The target was a bacterial PIN domain-containing protein.

Target sequence: MGKKYLIDSNCIIDFCNGKLPAPARELFFAIEQPVISVITQIEVLGFEIAERKEEKLLNDFISIATILPLNLPVALKTIEIKKRARIKLPDAVIAATALHVNSILLTRNVSDFKHIAGLKLQNPWDL

Starting nanobody, numbered sequentially along the chain: QVQLQESGGGLVQAGGSLRLSCAASGNTNSFFNMGWYRQAPGKEREFVAAIIRSGFTAYADSVKGRFTISRDNAKNTVYLQMNSLKPEDTAVYYCASGFRRYWGQGTQVTVSS

All structures and binding outcomes here were predictions, with no experimental measurements behind them.

## Design 1

The annotation for p.Phe32Asn + p.Ala58Phe was probably a much worse binder than the starting nanobody, which remained the parent. In the parent, CDR1 Phe32 lay against target Phe15, Cys16, Leu57, Asp60 and Phe61, while CDR2 Ala58 touched target Phe29. The variant could not be placed reliably. Removing a ring from that largely hydrophobic patch may have cost an anchor, but the replacements were not separated.

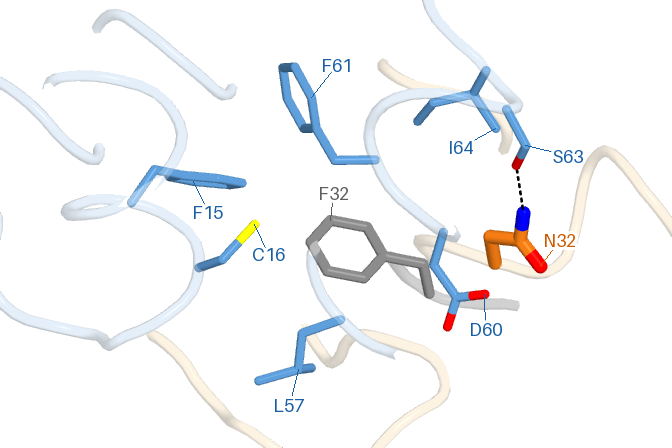
The p.Phe32Asn replacement near target Phe15, Leu57 and Phe61, with the old side chain gray, the new one orange and target residues blue. Here and below, any dashes link polar atoms that lie close in one sampled model; some don't hold up in repeat predictions, and the text doesn't count them.

## Design 2

Our model suggested that p.Asn29Phe + p.Phe32Asn + p.Arg53Ala greatly hindered recognition of the target, so the parent stayed. CDR1 Asn29 had only grazed target Asp60 and Ser63. CDR2 Arg53 had formed a salt bridge with target Asp60, though close to the like charge of Lys56. Again no trustworthy complex emerged. Both designs had removed Phe32, suggesting that this parent depended on its ring.

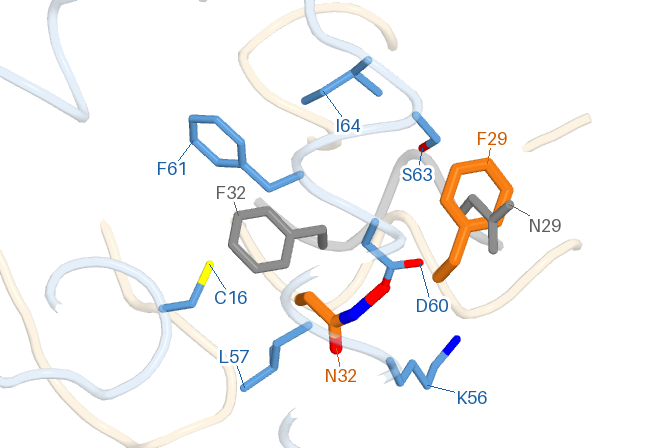
The p.Asn29Phe + p.Phe32Asn replacements near target Leu57, Asp60 and Ser63.

## Design 3

Grafting p.Ile52Phe + p.Phe56Thr + p.Ala58Phe onto the parent improved its predicted grip, and this design became the parent. All three lay in CDR2, and the pose shifted. Position 52 kept target Phe15 but exchanged Phe29 for Leu57, while position 56 moved from target Asn17 and Gly18 to Leu57. Where Ala58 had reached only target Phe29, Phe58 also covered Phe15, Arg25 and Leu57.

Binder Ser54 gained a backbone hydrogen bond to target Asp60, and framework Asp61 a salt bridge to target Arg25. Binder Phe32 left target Phe15, Cys16 and Leu57, so the new rings appeared to take over its hydrophobic role.

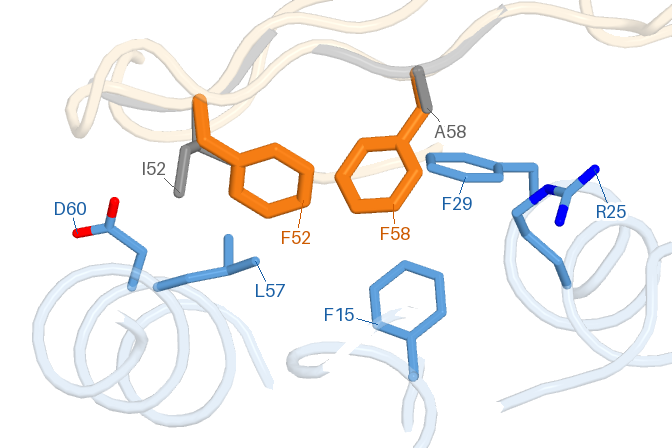
The p.Ile52Phe + p.Ala58Phe replacements near target Phe15, Phe29 and Leu57, with the old binder laid onto the new pose.

## Design 4

When p.Ser54Asp + p.Phe58Tyr + p.Arg100Lys was evaluated for binding, the computed call was strongly unfavorable, and the parent was retained. Ser54 had sat by target Lys56 and Asp60, Phe58 on the hydrophobic patch, and CDR3 Arg100 against target Ala30 and Glu32. The variant had no dependable placement. Aspartate may have been repelled by target Asp60, or the tyrosine hydroxyl may have been costly to bury.

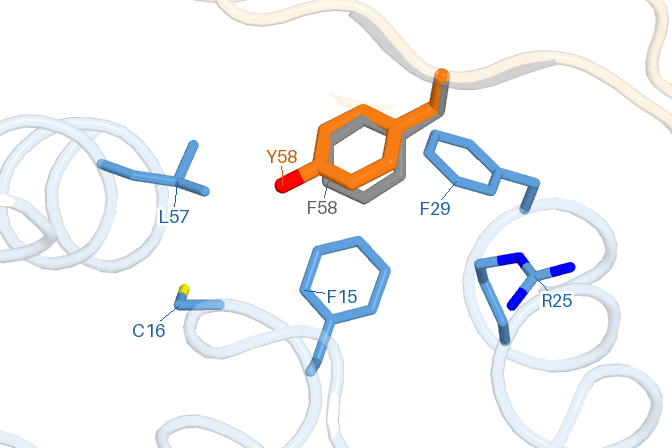
The p.Phe58Tyr replacement near target Phe15, Arg25 and Phe29, with the variant laid onto the parent's pose.

## Design 5

The CDR1 pair p.Asn29Arg + p.Phe31Leu was annotated as probably a worse binder and was dropped. Asn29 had brushed target Ile64, and Arg29 only brushed Ser63 and Ile64. Neither residue at position 31 touched the target consistently. Binder Ser54 lost its hold on target Lys56 and Asp60, and Phe58 left target Leu57, although Phe99 gained target Phe15. The local contacts did not explain the decline.

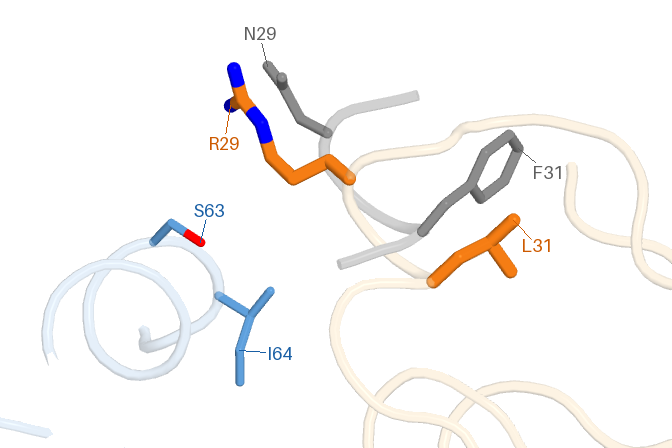
The p.Asn29Arg + p.Phe31Leu replacements with target Ser63 and Ile64.

## Design 6

The model suggested that p.Asn29Arg + p.Phe32Asn greatly enhanced recognition, making this design the parent. Arg29 now settled against target Ser63. Phe32 had rested on target Asp60, Ser63 and Ile64; Asn32 kept Asp60 and hydrogen-bonded to Ser63. Binder Asn33 gained target Ile64, Phe99 gained target Phe15, and Arg100 paired backbones with target Glu32, while Phe58 left target Leu57.

Asn32 had appeared in two designs predicted to be far worse, but the pose had since changed. With CDR2 covering the hydrophobic patch, position 32 faced a more polar surface that plausibly suited an amide.

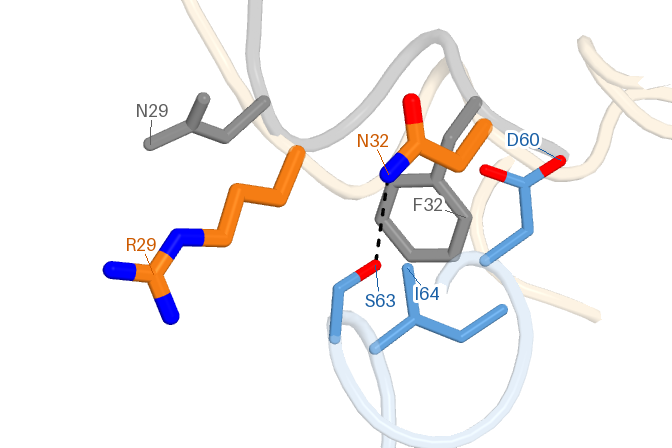
The p.Asn29Arg + p.Phe32Asn replacements near target Asp60, Ser63 and Ile64.

## Design 7

Adding p.Thr28Ser + p.Asn33Leu + p.Arg53Ala tightened the modelled grip, and all three were carried into the new parent. CDR1 position 28 made no lasting contact either way. Leu33 replaced asparagine against target Ile64, offering a better hydrophobic match. Arg53 had hydrogen-bonded through its backbone to target Asp60, whereas Ala53 only skimmed Lys56 and Asp60. Binder Phe52 gained target Asp60. Removing a positive charge near target Lys56 may also have helped, though no replacement was isolated.

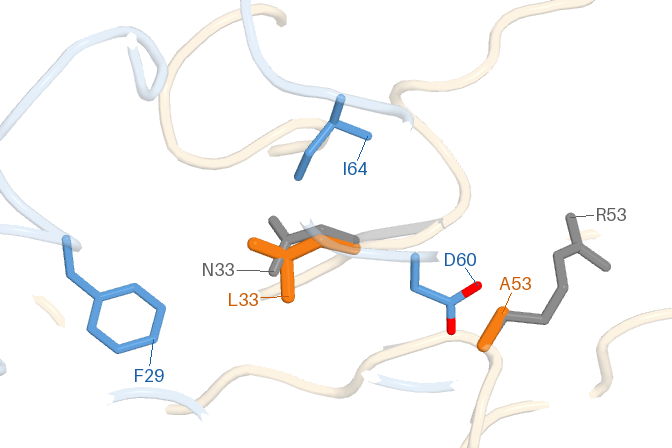
The p.Asn33Leu + p.Arg53Ala replacements near target Phe29, Asp60 and Ile64.

## Design 8

Evaluation of p.Leu33Ser + p.Gly55Gln + p.Arg100Tyr returned an unfavorable binding prediction, leaving the parent in place. Ser33 only grazed target Phe29 and the Ile64 that leucine had covered. CDR2 position 55 stayed clear of the target. Arg100 had lain along target Ala30, Ile31 and Glu32, hydrogen-bonding to the backbones of Phe29 and Glu32. Tyr100 kept Ala30 and paired backbones with Ile31 instead. Lost hydrophobic cover and a looser hold on this target loop were both plausible causes.

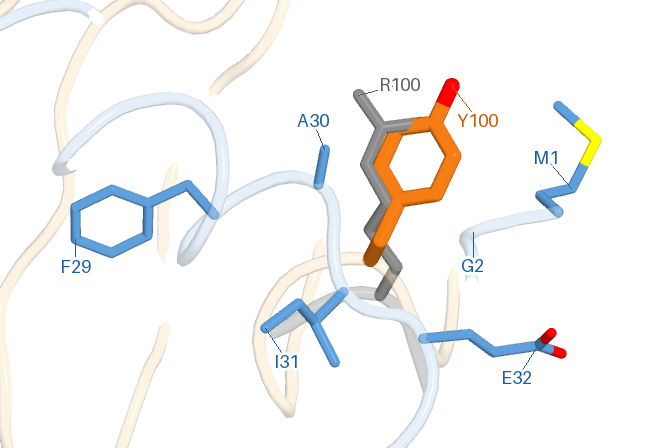
The p.Arg100Tyr replacement near target Phe29, Ala30, Ile31 and Glu32.

## Design 9

The annotation for p.Ala53Pro + p.Thr56Ile + p.Phe99Met was probably a far worse binder, and the parent stood. CDR3 Phe99 had nestled among target Phe15, Phe28, Phe29, Pro34, Phe61 and Ile64; methionine reached only Phe29 and Pro34. Ile56 kept threonine's contact with target Leu57. Pro53 pressed against target Asp60, while binder Asn32 lost that residue and its hydrogen bond to target Ser63. Both the CDR3 anchor and the polar contacts of CDR1 thus appeared weakened.

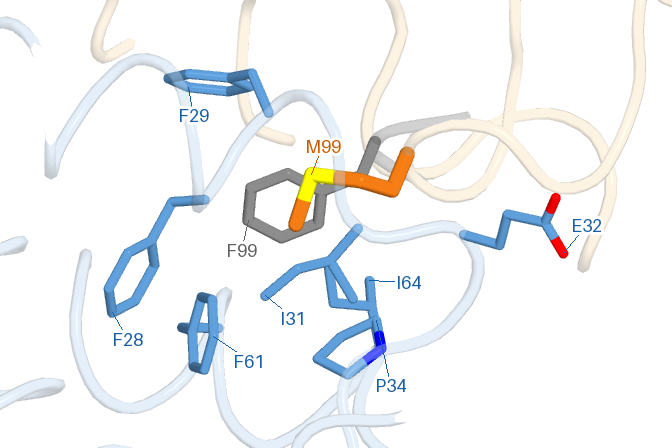
The p.Phe99Met replacement near target Phe28, Phe29, Pro34 and Phe61.

## Design 10

Our model suggested that p.Ser30Ile + p.Phe52Ile + p.Ser54Tyr severely hindered recognition, so none was kept. CDR1 position 30 lost its faint contact with target Ile64. Phe52 had spanned target Phe15, Leu57, Asp60 and Phe61, but isoleucine reached neither aromatic ring. Tyr54 retained target Lys56 while losing serine's Leu57 contact and backbone hydrogen bond to Asp60. This pose seemed to need a ring at position 52, little bulk at 54, or both.

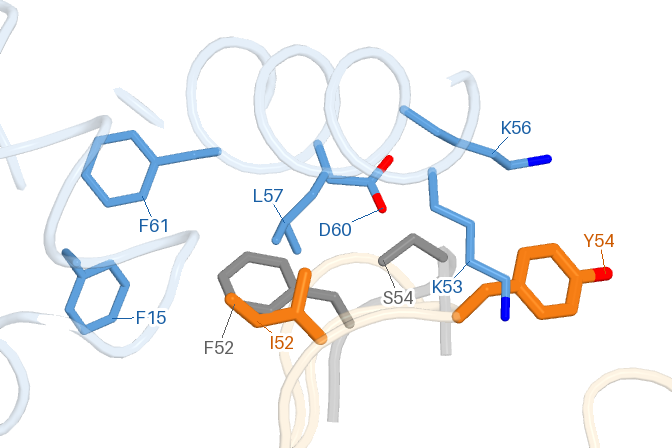
The p.Phe52Ile + p.Ser54Tyr replacements near target Phe15, Lys56, Asp60 and Phe61.

## Design 11

Grafting p.Thr56Glu + p.Phe58Val + p.Tyr59Trp onto the parent loosened its predicted grip, and the design was set aside. Glu56 still met target Leu57, now bringing a charge to a hydrophobic neighbor. Val58 retained target Phe29 but fell short of Phe15 and Arg25, which phenylalanine had covered. CDR2 position 59 only skirted target Arg25 either way. The shortened reach at position 58 offered the most direct explanation.

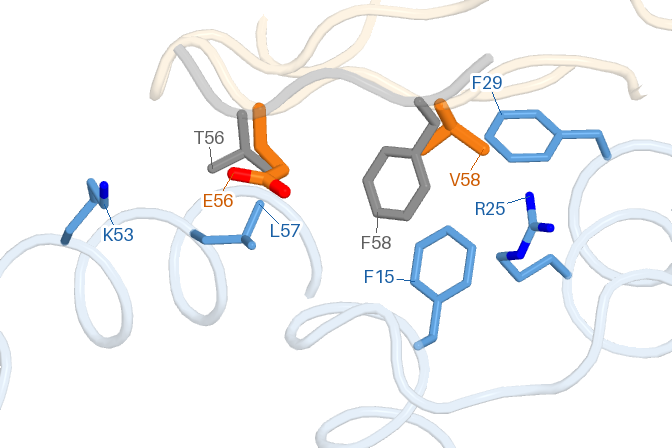
The p.Thr56Glu + p.Phe58Val replacements near target Phe15, Arg25, Phe29 and Leu57.

## Design 12

For p.Gly55Glu + p.Thr56Ile + p.Arg100Ser, the computed call on binding was neutral, and the parent was kept. Position 55 again made no stable contact, while Ile56 added target Lys53 to Leu57. Ser100 gave up target Glu32 but retained Ala30 and the hydrogen bond to the Phe29 backbone, and paired backbones with Ile31. Tyr100 had lacked that Phe29 bond, hinting that it mattered more than the positive charge, although gains elsewhere could have masked a loss.

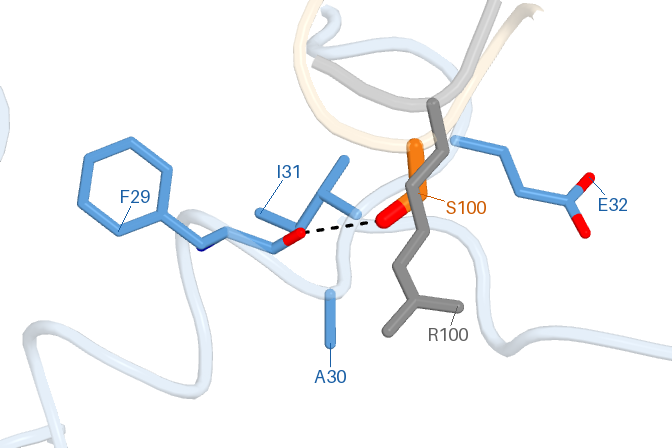
The p.Arg100Ser replacement near target Phe29, Ala30, Ile31 and Glu32.

## Design 13

The pair p.Phe52Gln + p.Tyr59Glu was annotated as probably a much worse binder and was discarded. Gln52 lost all of phenylalanine's contacts and merely brushed target Cys16. Position 59 traded a marginal contact with target Arg25 for one with the like-charged Glu26. Binder Asn32 left target Asp60, and Ser54 left target Lys56 and Leu57. As in design 10, removing the ring at position 52 seemed to undermine CDR2.

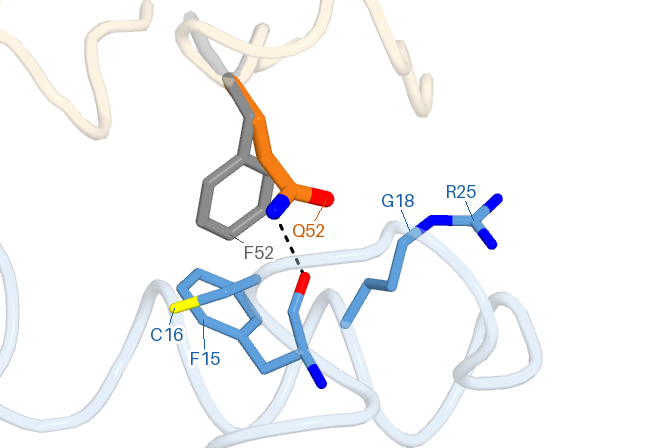
The p.Phe52Gln replacement near target Phe15 and Cys16, with the old binder laid onto the new pose.

## Design 14

The model suggested that p.Ser54Met + p.Phe99Tyr + p.Arg101Tyr greatly impaired recognition, so the parent remained. CDR3 Arg101 had paired backbones with target Glu32 and hydrogen-bonded to Gln33. Ser54 had fitted against the target helix at Lys56, Leu57 and Asp60, and Phe99 into the hydrophobic cluster. No credible complex was obtained. Crowding at 54, a buried hydroxyl at 99 or lost hydrogen bonding at 101 could each have contributed.

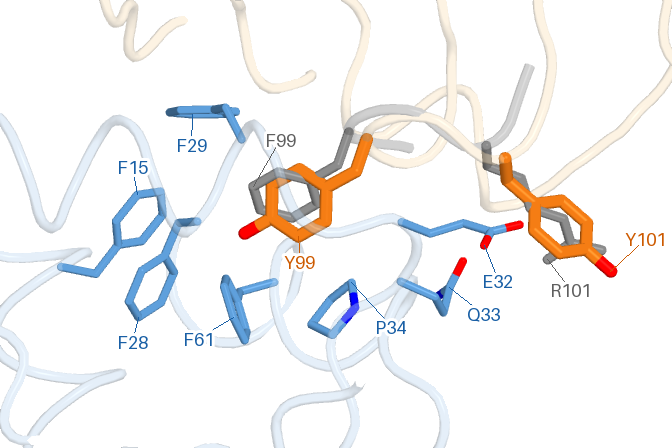
The p.Phe99Tyr + p.Arg101Tyr replacements near target Phe28, Glu32, Gln33 and Phe61.

## Design 15

Introducing p.Thr56Ile + p.Phe99Met weakened the expected grip, and neither was retained. Ile56 stayed on target Leu57, which binder Ser54 lost. Met99 held target Phe28, Phe29, Pro34 and Phe61 but missed Phe15 and Ile64. Since Ile56 had been tolerated in design 12, methionine was the likelier cause. Design 9 differed only by p.Ala53Pro and fell further, implicating proline as an added cost, perhaps through constraint of the CDR2 backbone.

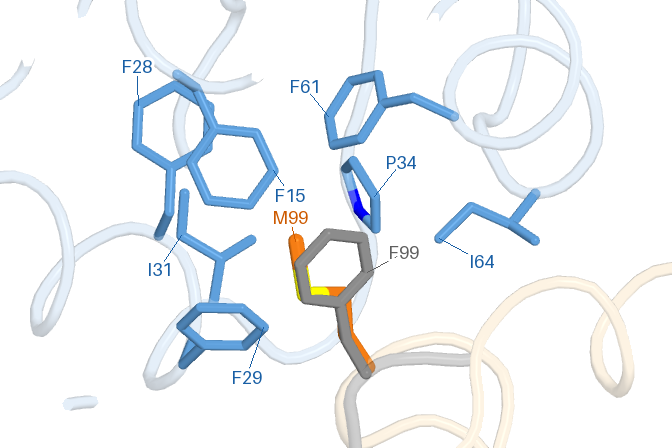
The p.Phe99Met replacement near target Phe15, Phe28, Phe61 and Ile64.

## Design 16

When p.Gly55Asn + p.Phe99Ser was evaluated, the predicted effect on binding was unfavorable, and the parent was unchanged. Position 55 remained out of steady contact. Ser99 hydrogen-bonded to the backbone of target Ile31 but surrendered all of the ring's hydrophobic contacts. Binder Ser54 gained a hydrogen bond to target Asp60 and lost Leu57. The new polar bonds apparently could not compensate for vacating the cluster.

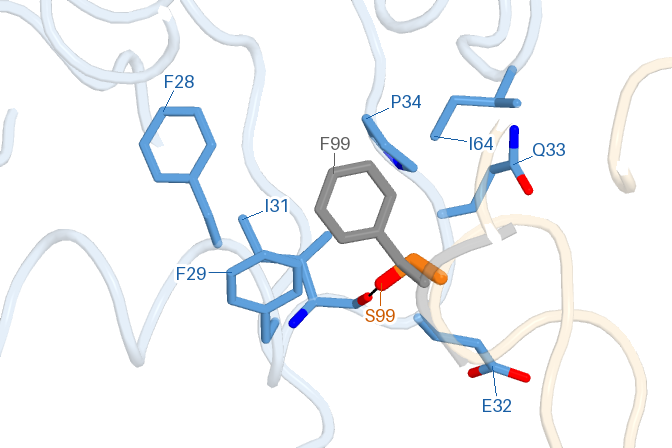
The p.Phe99Ser replacement near target Phe28, Phe29, Ile31 and Pro34.

## The final design

Design 7 was the best overall, combining the replacements from designs 3, 6 and 7. Its interface was modelled with confidence, and it was predicted to bind far better than the starting nanobody.

Final sequence: QVQLQESGGGLVQAGGSLRLSCAASGNSRSFNLMGWYRQAPGKEREFVAAIFASGTTFYADSVKGRFTISRDNAKNTVYLQMNSLKPEDTAVYYCASGFRRYWGQGTQVTVSS

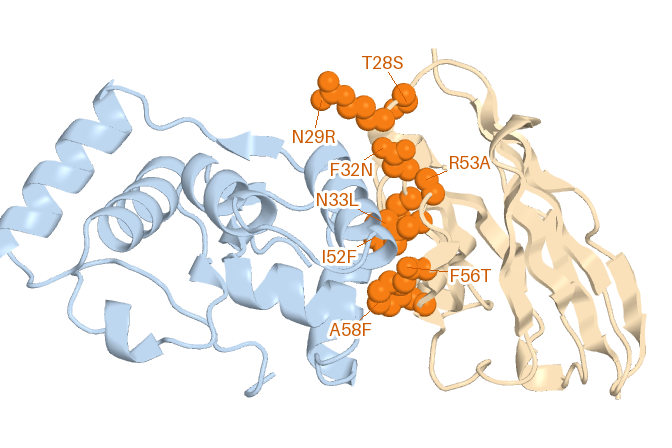
The whole final complex, with the target pale blue, the binder pale orange and side chains that differ from the start shown as orange spheres.

## What the predictions favored

Above all, the predictions favored phenylalanine at binder positions 52, 58 and 99, covering the hydrophobic surface around target Phe15, Phe28, Phe29, Leu57 and Phe61. Every design that replaced one of these rings fared worse, even with tyrosine, although other replacements always came along. Framework Tyr37, Phe47 and CDR2 Ala50 supported them around target Phe29.

At the edges, the favored binder residues were hydrophobic Leu33 against target Ile64, Arg29 beside target Ser63, and polar Asn32 by target Asp60 and Ser63, the last only once CDR2 supplied its rings. Small Ala53 and Ser54 suited the helix around target Lys56 and Asp60, and framework Asp61 complemented target Arg25. Binder Arg100 and Arg101 held the target loop largely through backbone hydrogen bonds, while positions 55 and 56 seemed more permissive.

The predictions argued against proline at binder position 53, bulky or acidic residues at 54, and smaller or more polar substitutes for the three rings.